Nanobody replacements against small ribosomal subunit protein uS8

Target, small ribosomal subunit protein uS8: MMTDPIADLFTRIRNGLMVRHPRVDVPGSKMKARIVEILKEEGYIKNFRIYEDDLQGIIRIYLKYAGDKPVIRGIKRVSKPGRRNYVKRDEIPKVLNGLGLAILSTSSGVMTDEKCREKGVGGEVLGLVW

Starting nanobody, numbered sequentially like the target: QVQLVESGGGLVQAGGSLRLSCAASRRTISRYNMAWFRQAPGKEREFVAKISWDGGTTTYGDSVKGRFTISRDNAEYLVYLQMDSLKPEDTAVYYCAAIFWLLESVREEYYNYWGQGTQVTVSS

In silico complex, binder last:
């Protein structure tokens, strides 16, 4: 049983990058798919694809490297099922002076810290990427 | 694995209507978000409309909003595009596309399966 599917996603990405795998597969969910889409749009991963299976689907994530180094330098789980982390619009963290990002779950969907500031909304901080 | 076939295209006068159909080869299509895209000669393919796998959410491109309606019949493995108040600028090849229910997008690069297209021509 998976108690924190988002933490599992981040761990699989981190482990894949550590050993220099070209890709990782994770069990699908709408939340994970949206997070991975953000990573693609923000340039942290090379690409991803969604494949059907008999369950909830598979997200195949193609990891991105610059030479020998991962483009994702760090990825951290912030809010957890046992300890949620909510912020108001004025409390949204700025990662590496804007060079990284935070991913938030809001009433308007999952989005980056930059988008949250543009829309004037706060939310639950799911994780940080730099 | 999923084959999509569009039909219902043709020639129609401006102000007229057409209904496009997209037939899927497999019943699992009911677990797919579906979209219509179109490509006019010399232009890039553009998003027209999308509908969620369960039919609960629809989204339209700005140029067709209010004139086009997307719907689906999961029992018959069909997706429709009702096009009303047609204009000459709607002339294009129309494509049906599918992606597994986990992702909804207006971006064509995320769609796994595509039909061959059906021509719609709107005369003035």
């Amino acid at each position: 049983m998976m108690t924190d599917p988002i933490a599992d996603l981040f761990t699989r990405i981190r482990n894949g990058l550590m050993v220099r795998h070209p890709r990782v597969d994770v069990p699908g969910s709408k939340m994970k798919a949206r997070i991975v889409e953000i990573l693609k749009e923000e340039g942290y991963i090379k690409n991803f694809r969604i494949y059907e299976d008999d369950l909830q689907g598979i997200i195949r994530i193609y990891l991105k490297y610059a030479g020998d180094k991962p483009v994702i330098r760090g990825i951290k789980r912030v809010s957890k099922p046992g300890r949620r982390n909510y912020v108001k619009r004025d409390e949204i963290p700025k990662v590496l002076n804007g060079l990284g990002l935070a991913i938030l779950s809001t009433s308007s969907g999952v989005m980056t810290d930059e988008k949250c500031r543009e829309k004037g909304v706060g939310g639950e901080v799911l994780g940080l990427v730099w | 694995q999923v084959q999509l076939v569009e039909s219902g295209g043709g020639l129609v006068q401006a102000g007229g209507s057409l209904r496009l159909s997209c037939a899927a080869s497999r019943r699992t299509i009911s677990r797919y978000n579906m979209a219509w895209f179109r490509q006019a000669p010399g232009k890039e393919r553009e998003f027209v409309a999308k509908i969620s796998w369960d039919g609960g959410t629809t989204t339209y491109g700005d140029s067709v909003k209010g004139r086009f309606t997307i719907s689906r019949d999961n029992a018959e493995y069909l997706v429709y595009l009702q096009m009303d108040s047609l204009k000459p600028e709607d002339t294009a090849v129309y494509y049906c596309a599918a992606i597994f229910w986990l992702l909804e997008s207006v971006r064509e690069e995320y769609y796994n399966y595509w039909g061959q297209g059906t021509q719609v021509t709107v005369s003035s």

Every structure and binding outcome here is computed, not measured.

1. In the nanobody's CDR3, F100 packs against target I50, E52 and G57, and Y110 against E37 and F48, while S105 and R107 graze target E37 and E41, respectively. What does F100R/S105T/R107L/Y110S do? Prediction: Binding is reduced, and the mutant cannot be placed reliably. Losing two aromatic rings may cost packing, but no replacement can be blamed individually. The starting design remains the running best.

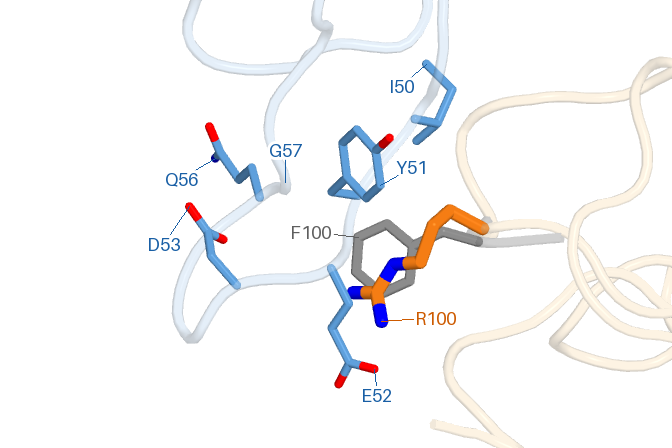
F100R, overlaid on the earlier pose near target I50, E52 and G57, with the old side chain gray, the new one orange and target residues blue. In every panel, a dashed line is a polar contact in that particular model; some don't hold up in repeat predictions, and the text doesn't count them.

2. T28 in CDR1 only brushes target E52. How does T28Y fare? Prediction: It scores below the running best and is dropped. Its binding geometry is uncertain, and so light an original contact does not explain the decline.

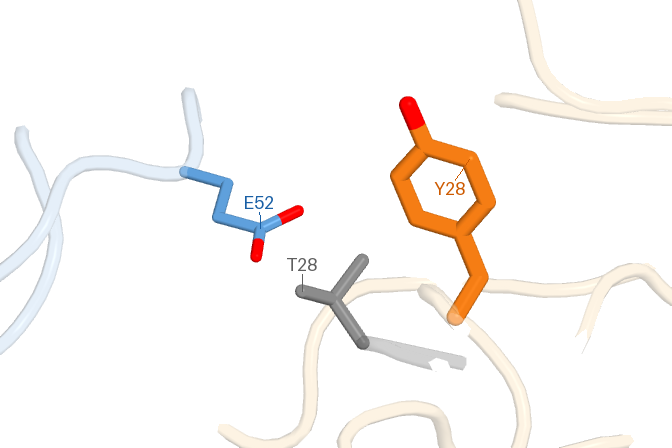
T28Y beside target E52.

3. R107 in CDR3 makes marginal contact with E41 on a target helix. What follows from R107K, which keeps the positive charge? Prediction: Binding is improved, and this mutant becomes the running best. K107 forms a salt bridge with E41, and binder E109 gains one with target K40. Lysine's smaller charged tip may fit better against this charged helix.

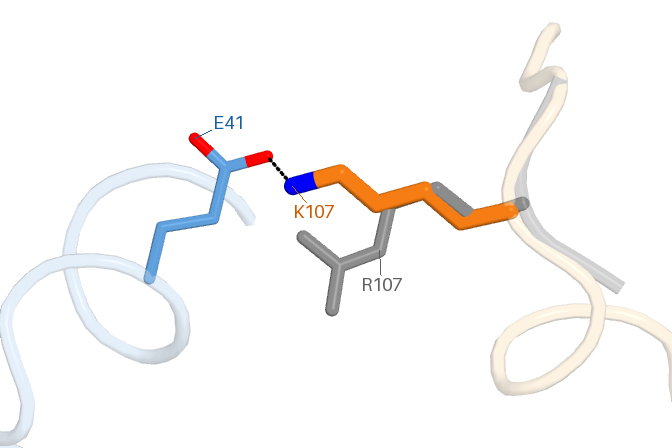
R107K beside target E41.

4. Binder Y32 hydrogen-bonds to and packs against target E52, W101 rests on K30, Y110 lies against F48, and N112 hydrogen-bonds to the I50 backbone. What is the effect of Y32R/W101V/Y110D/N112R? Prediction: The combination is strongly deleterious and is discarded. No dependable complex emerges, perhaps because three aromatic contacts and a hydrogen-bonding side chain are disturbed at once.

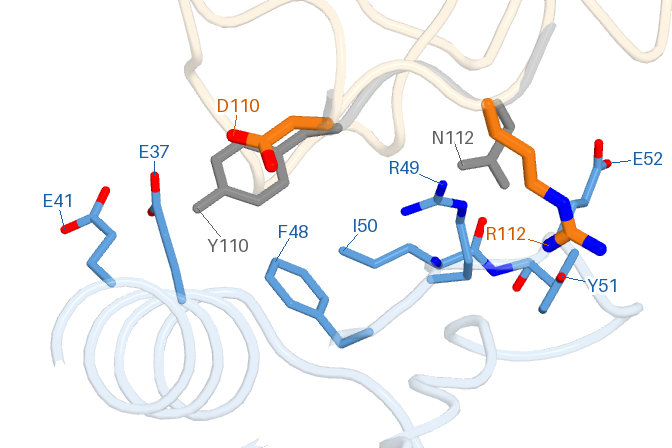
N112R and Y110D, overlaid on the earlier pose near target E37, E41 and F48 through E52.

5. In CDR1, T28 grazes target E52, while R31 forms a salt bridge with it and hydrogen-bonds to the L55 backbone. In CDR3, L103 packs against target F48 and I50, and S105 has no lasting contact. How does T28M/R31I/L103F/S105G compare? Prediction: It scores far below the running best, with no clear binding mode, and is set aside. Isoleucine cannot reproduce arginine's polar bonds, a possible cause, though the replacements cannot be judged separately here.

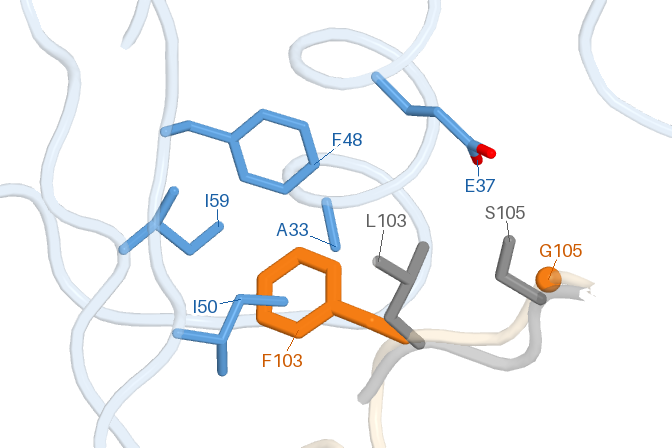
L103F and S105G, overlaid on the earlier pose near target A33, E37, F48 and I50.

6. Binder L103 sits against F48 and I50 on a target strand. What does L103F do alone? Prediction: It boosts binding and is carried forward. F103 keeps those contacts and reaches A33, R34 and E37 on the helix, suggesting that the larger ring better fills the space between helix and strand. Binder E104 gains a backbone hydrogen bond to target R34, Y110 packs against K40, and N112 hydrogen-bonds to R49. The decline in mutant 5 therefore probably involved the accompanying replacements.

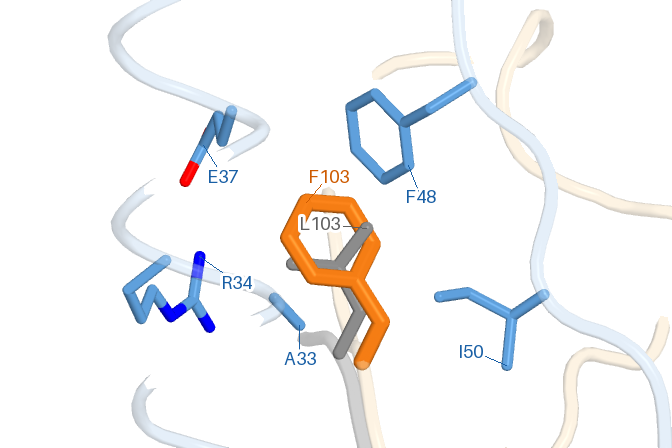
L103F among target A33, R34, E37, F48 and I50.

7. N112 in CDR3 now hydrogen-bonds to target R49 and the I50 backbone. What happens with N112P? Prediction: Binding is greatly reduced, so asparagine stays. P112 makes no persistent contact, and binder I99 loses its packing against target I50. Proline cannot donate hydrogen bonds and restricts the backbone, which probably loosens the loop's hold on the strand.

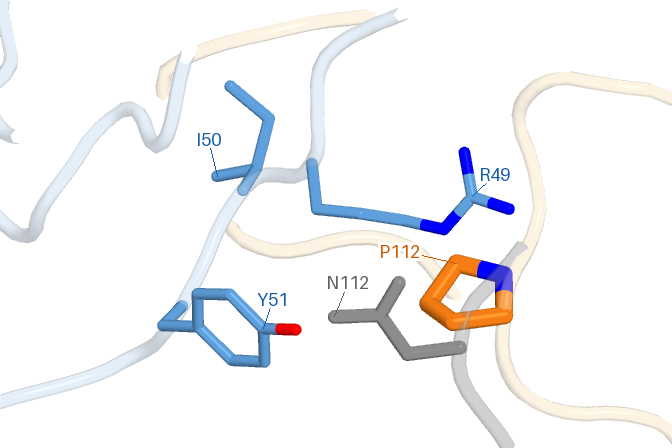
N112P beside target R49, I50 and Y51.

8. Binder E104 has a backbone hydrogen bond with target R34, and Y110 packs against K40 and F48. Where does E104L/Y110H stand? Prediction: The pair is highly unfavorable and is not kept. The model cannot settle on a complex. Removing a negative charge near R34 or shrinking the ring at 110 could be responsible.

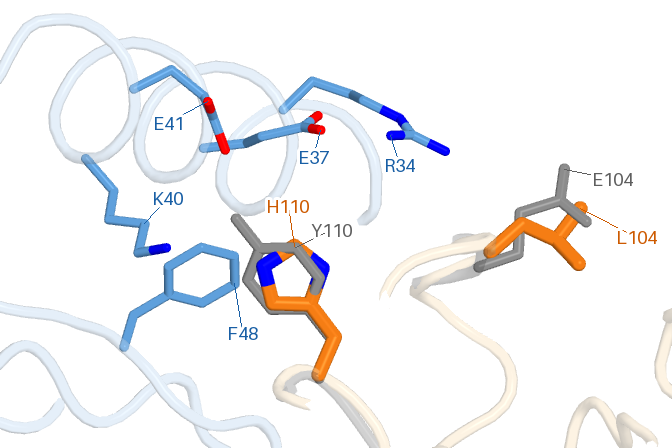
Y110H and E104L, overlaid on the earlier pose near target R34, K40 and F48.

9. In CDR3, W101 packs against target K30, and E104 still has its backbone hydrogen bond with R34. What comes of W101M/E104D? Prediction: This mutant scores above the running best and replaces it. M101 only skims K30, whereas D104 keeps the backbone bond and adds a salt bridge to R34. Binder R31 gains a hydrogen bond to the target's D53 backbone, and F100 reaches Y51. The shorter acid may position its charge better, although neither replacement is tested alone.

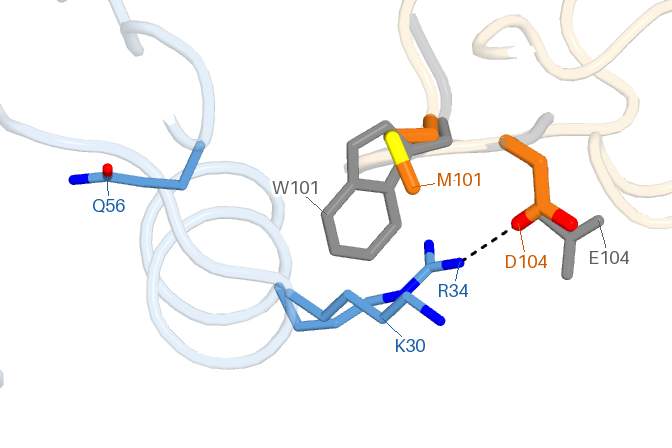
E104D and W101M near target K30, R34 and Q56.

10. Binder F103 lies between the target's helix and strand, D104 and K107 form salt bridges with R34 and E41, and Y111 has a backbone hydrogen bond with R49. What does F103L/D104E/K107L/Y111F do? Prediction: It diminishes binding sharply and is rejected. No reliable pose is found. The smaller side chain at 103 and the missing charge at 107 are plausible causes, consistent with mutants 6 and 3.

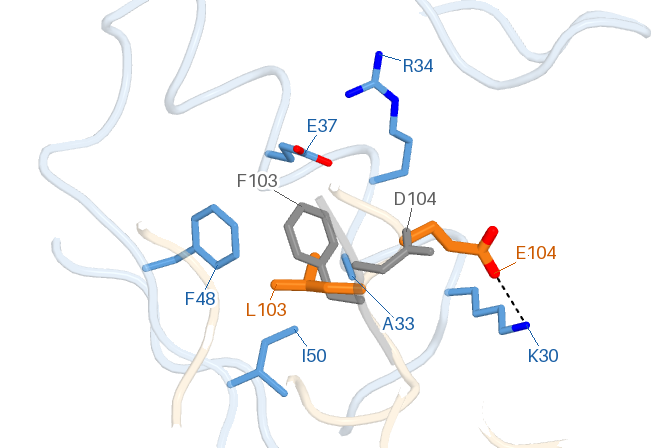
F103L and D104E near target A33, R34, E37, F48 and I50.

11. T57 in the binder's CDR2 has no sustained contact with the target. Does T57S matter? Prediction: Binding is essentially unchanged, and the running best keeps threonine. S57 makes no steady contact either, so the lost methyl group probably contributes little.

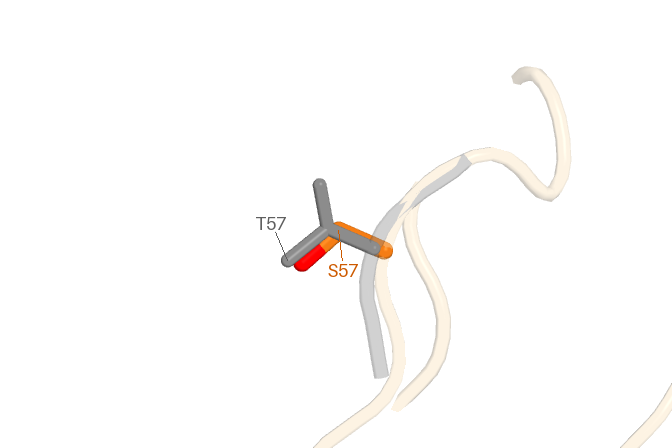
T57S, with no target residue close enough to be drawn.

12. Binder Y32 hydrogen-bonds to and packs against target E52, W53 in CDR2 has no stable contact, M101 skims K30, and L102 touches G28, S29, I50, Q56 and G57. How does Y32F/W53D/M101W/L102V fare? Prediction: The set is beneficial and gives a new running best. F32 keeps only the packing on E52, binder D53 stays out of contact, W101 packs against K30 and Q56, and V102 retains S29 and I50. Binder Y113 now packs against and hydrogen-bonds to target E52, and Y110 hydrogen-bonds to K40. Meanwhile, R31 loses its salt bridge, and F100 leaves target I50 and Y51. The gain may reflect a reseating of the loops and cannot be credited to one replacement.

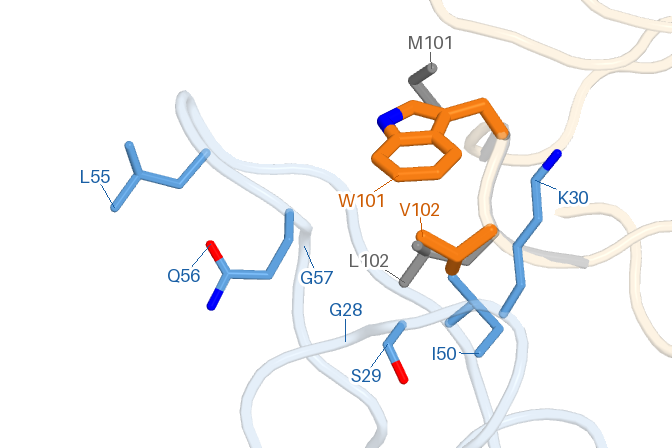
L102V and M101W near target S29, K30, I50 and Q56.

13. F32 in CDR1 rests against target E52. What is the result of F32P? Prediction: It is strongly deleterious, so phenylalanine remains. The mutant's placement is uncertain. Proline removes the aromatic face that tyrosine and phenylalanine both offer E52, and it may also distort CDR1.

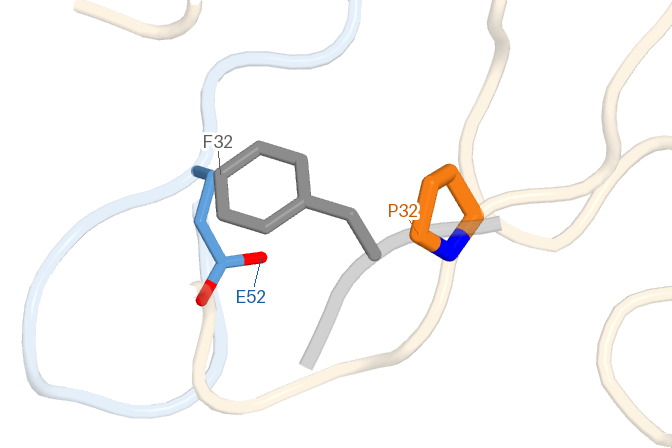
F32P beside target E52.

14. Y113 in CDR3 both packs against and hydrogen-bonds to target E52. How does Y113R compare? Prediction: The replacement is about neutral and is not adopted. R113 forms a salt bridge with E52, binder D104 regains a backbone hydrogen bond with target R34, and N112 loses its bond to R49. These gains and losses appear to cancel.

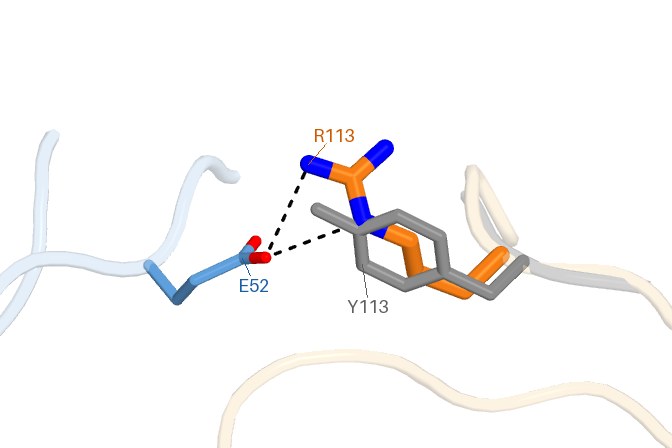
Y113R beside target E52.

15. F100 in CDR3 packs against E52, Q56 and G57 in a target loop. What does F100K do? Prediction: Binding is greatly reduced, leaving the running best as it is. No trustworthy pose results. Despite the nearby acidic E52, this site seems to prefer a flat ring to a flexible positive side chain, which also fits the decline of mutant 1, containing F100R.

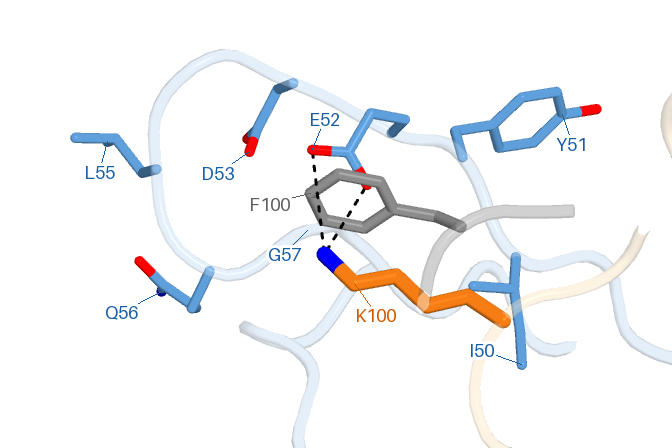
F100K near target I50, E52, Q56 and G57.

The overall best is mutant 12, which differs from the start by Y32F/W53D/L102V/L103F/E104D/R107K. It scores far above the starting design in predicted binding, and its interface is modelled with confidence.

Final sequence: QVQLVESGGGLVQAGGSLRLSCAASRRTISRFNMAWFRQAPGKEREFVAKISDDGGTTTYGDSVKGRFTISRDNAEYLVYLQMDSLKPEDTAVYYCAAIFWVFDSVKEEYYNYWGQGTQVTVSS

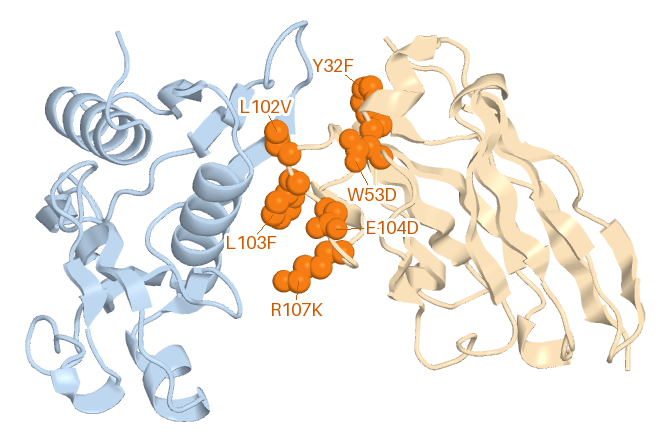
The final complex, with the target pale blue, the binder pale orange and side chains that differ from the start as orange spheres.

The predictions favor an interface carried mainly by CDR3. Its core is hydrophobic: phenylalanine at 103 spans the target's helix and strand, I99 and V102 meet target I50, and aromatic residues at 100, 101 and 110 cover the E52 to G57 loop, K30 and F48, respectively. Around this core, binder D104 and E109 supply negative charges for target R34 and K40, and N112 hydrogen-bonds to R49 and I50. Lysine is favored over arginine at 107, although its salt bridge to E41 is not among the final contacts.

At the target's loop, the predictions favor a ring at binder position 32 and either tyrosine or arginine at 113 against E52, with R31 bonding to the backbone of D53 and L55. They argue against proline at 32 or 112, lysine at 100 and tyrosine at 28. Combinations that replace Y110 are also disfavored, though that position is never tested alone.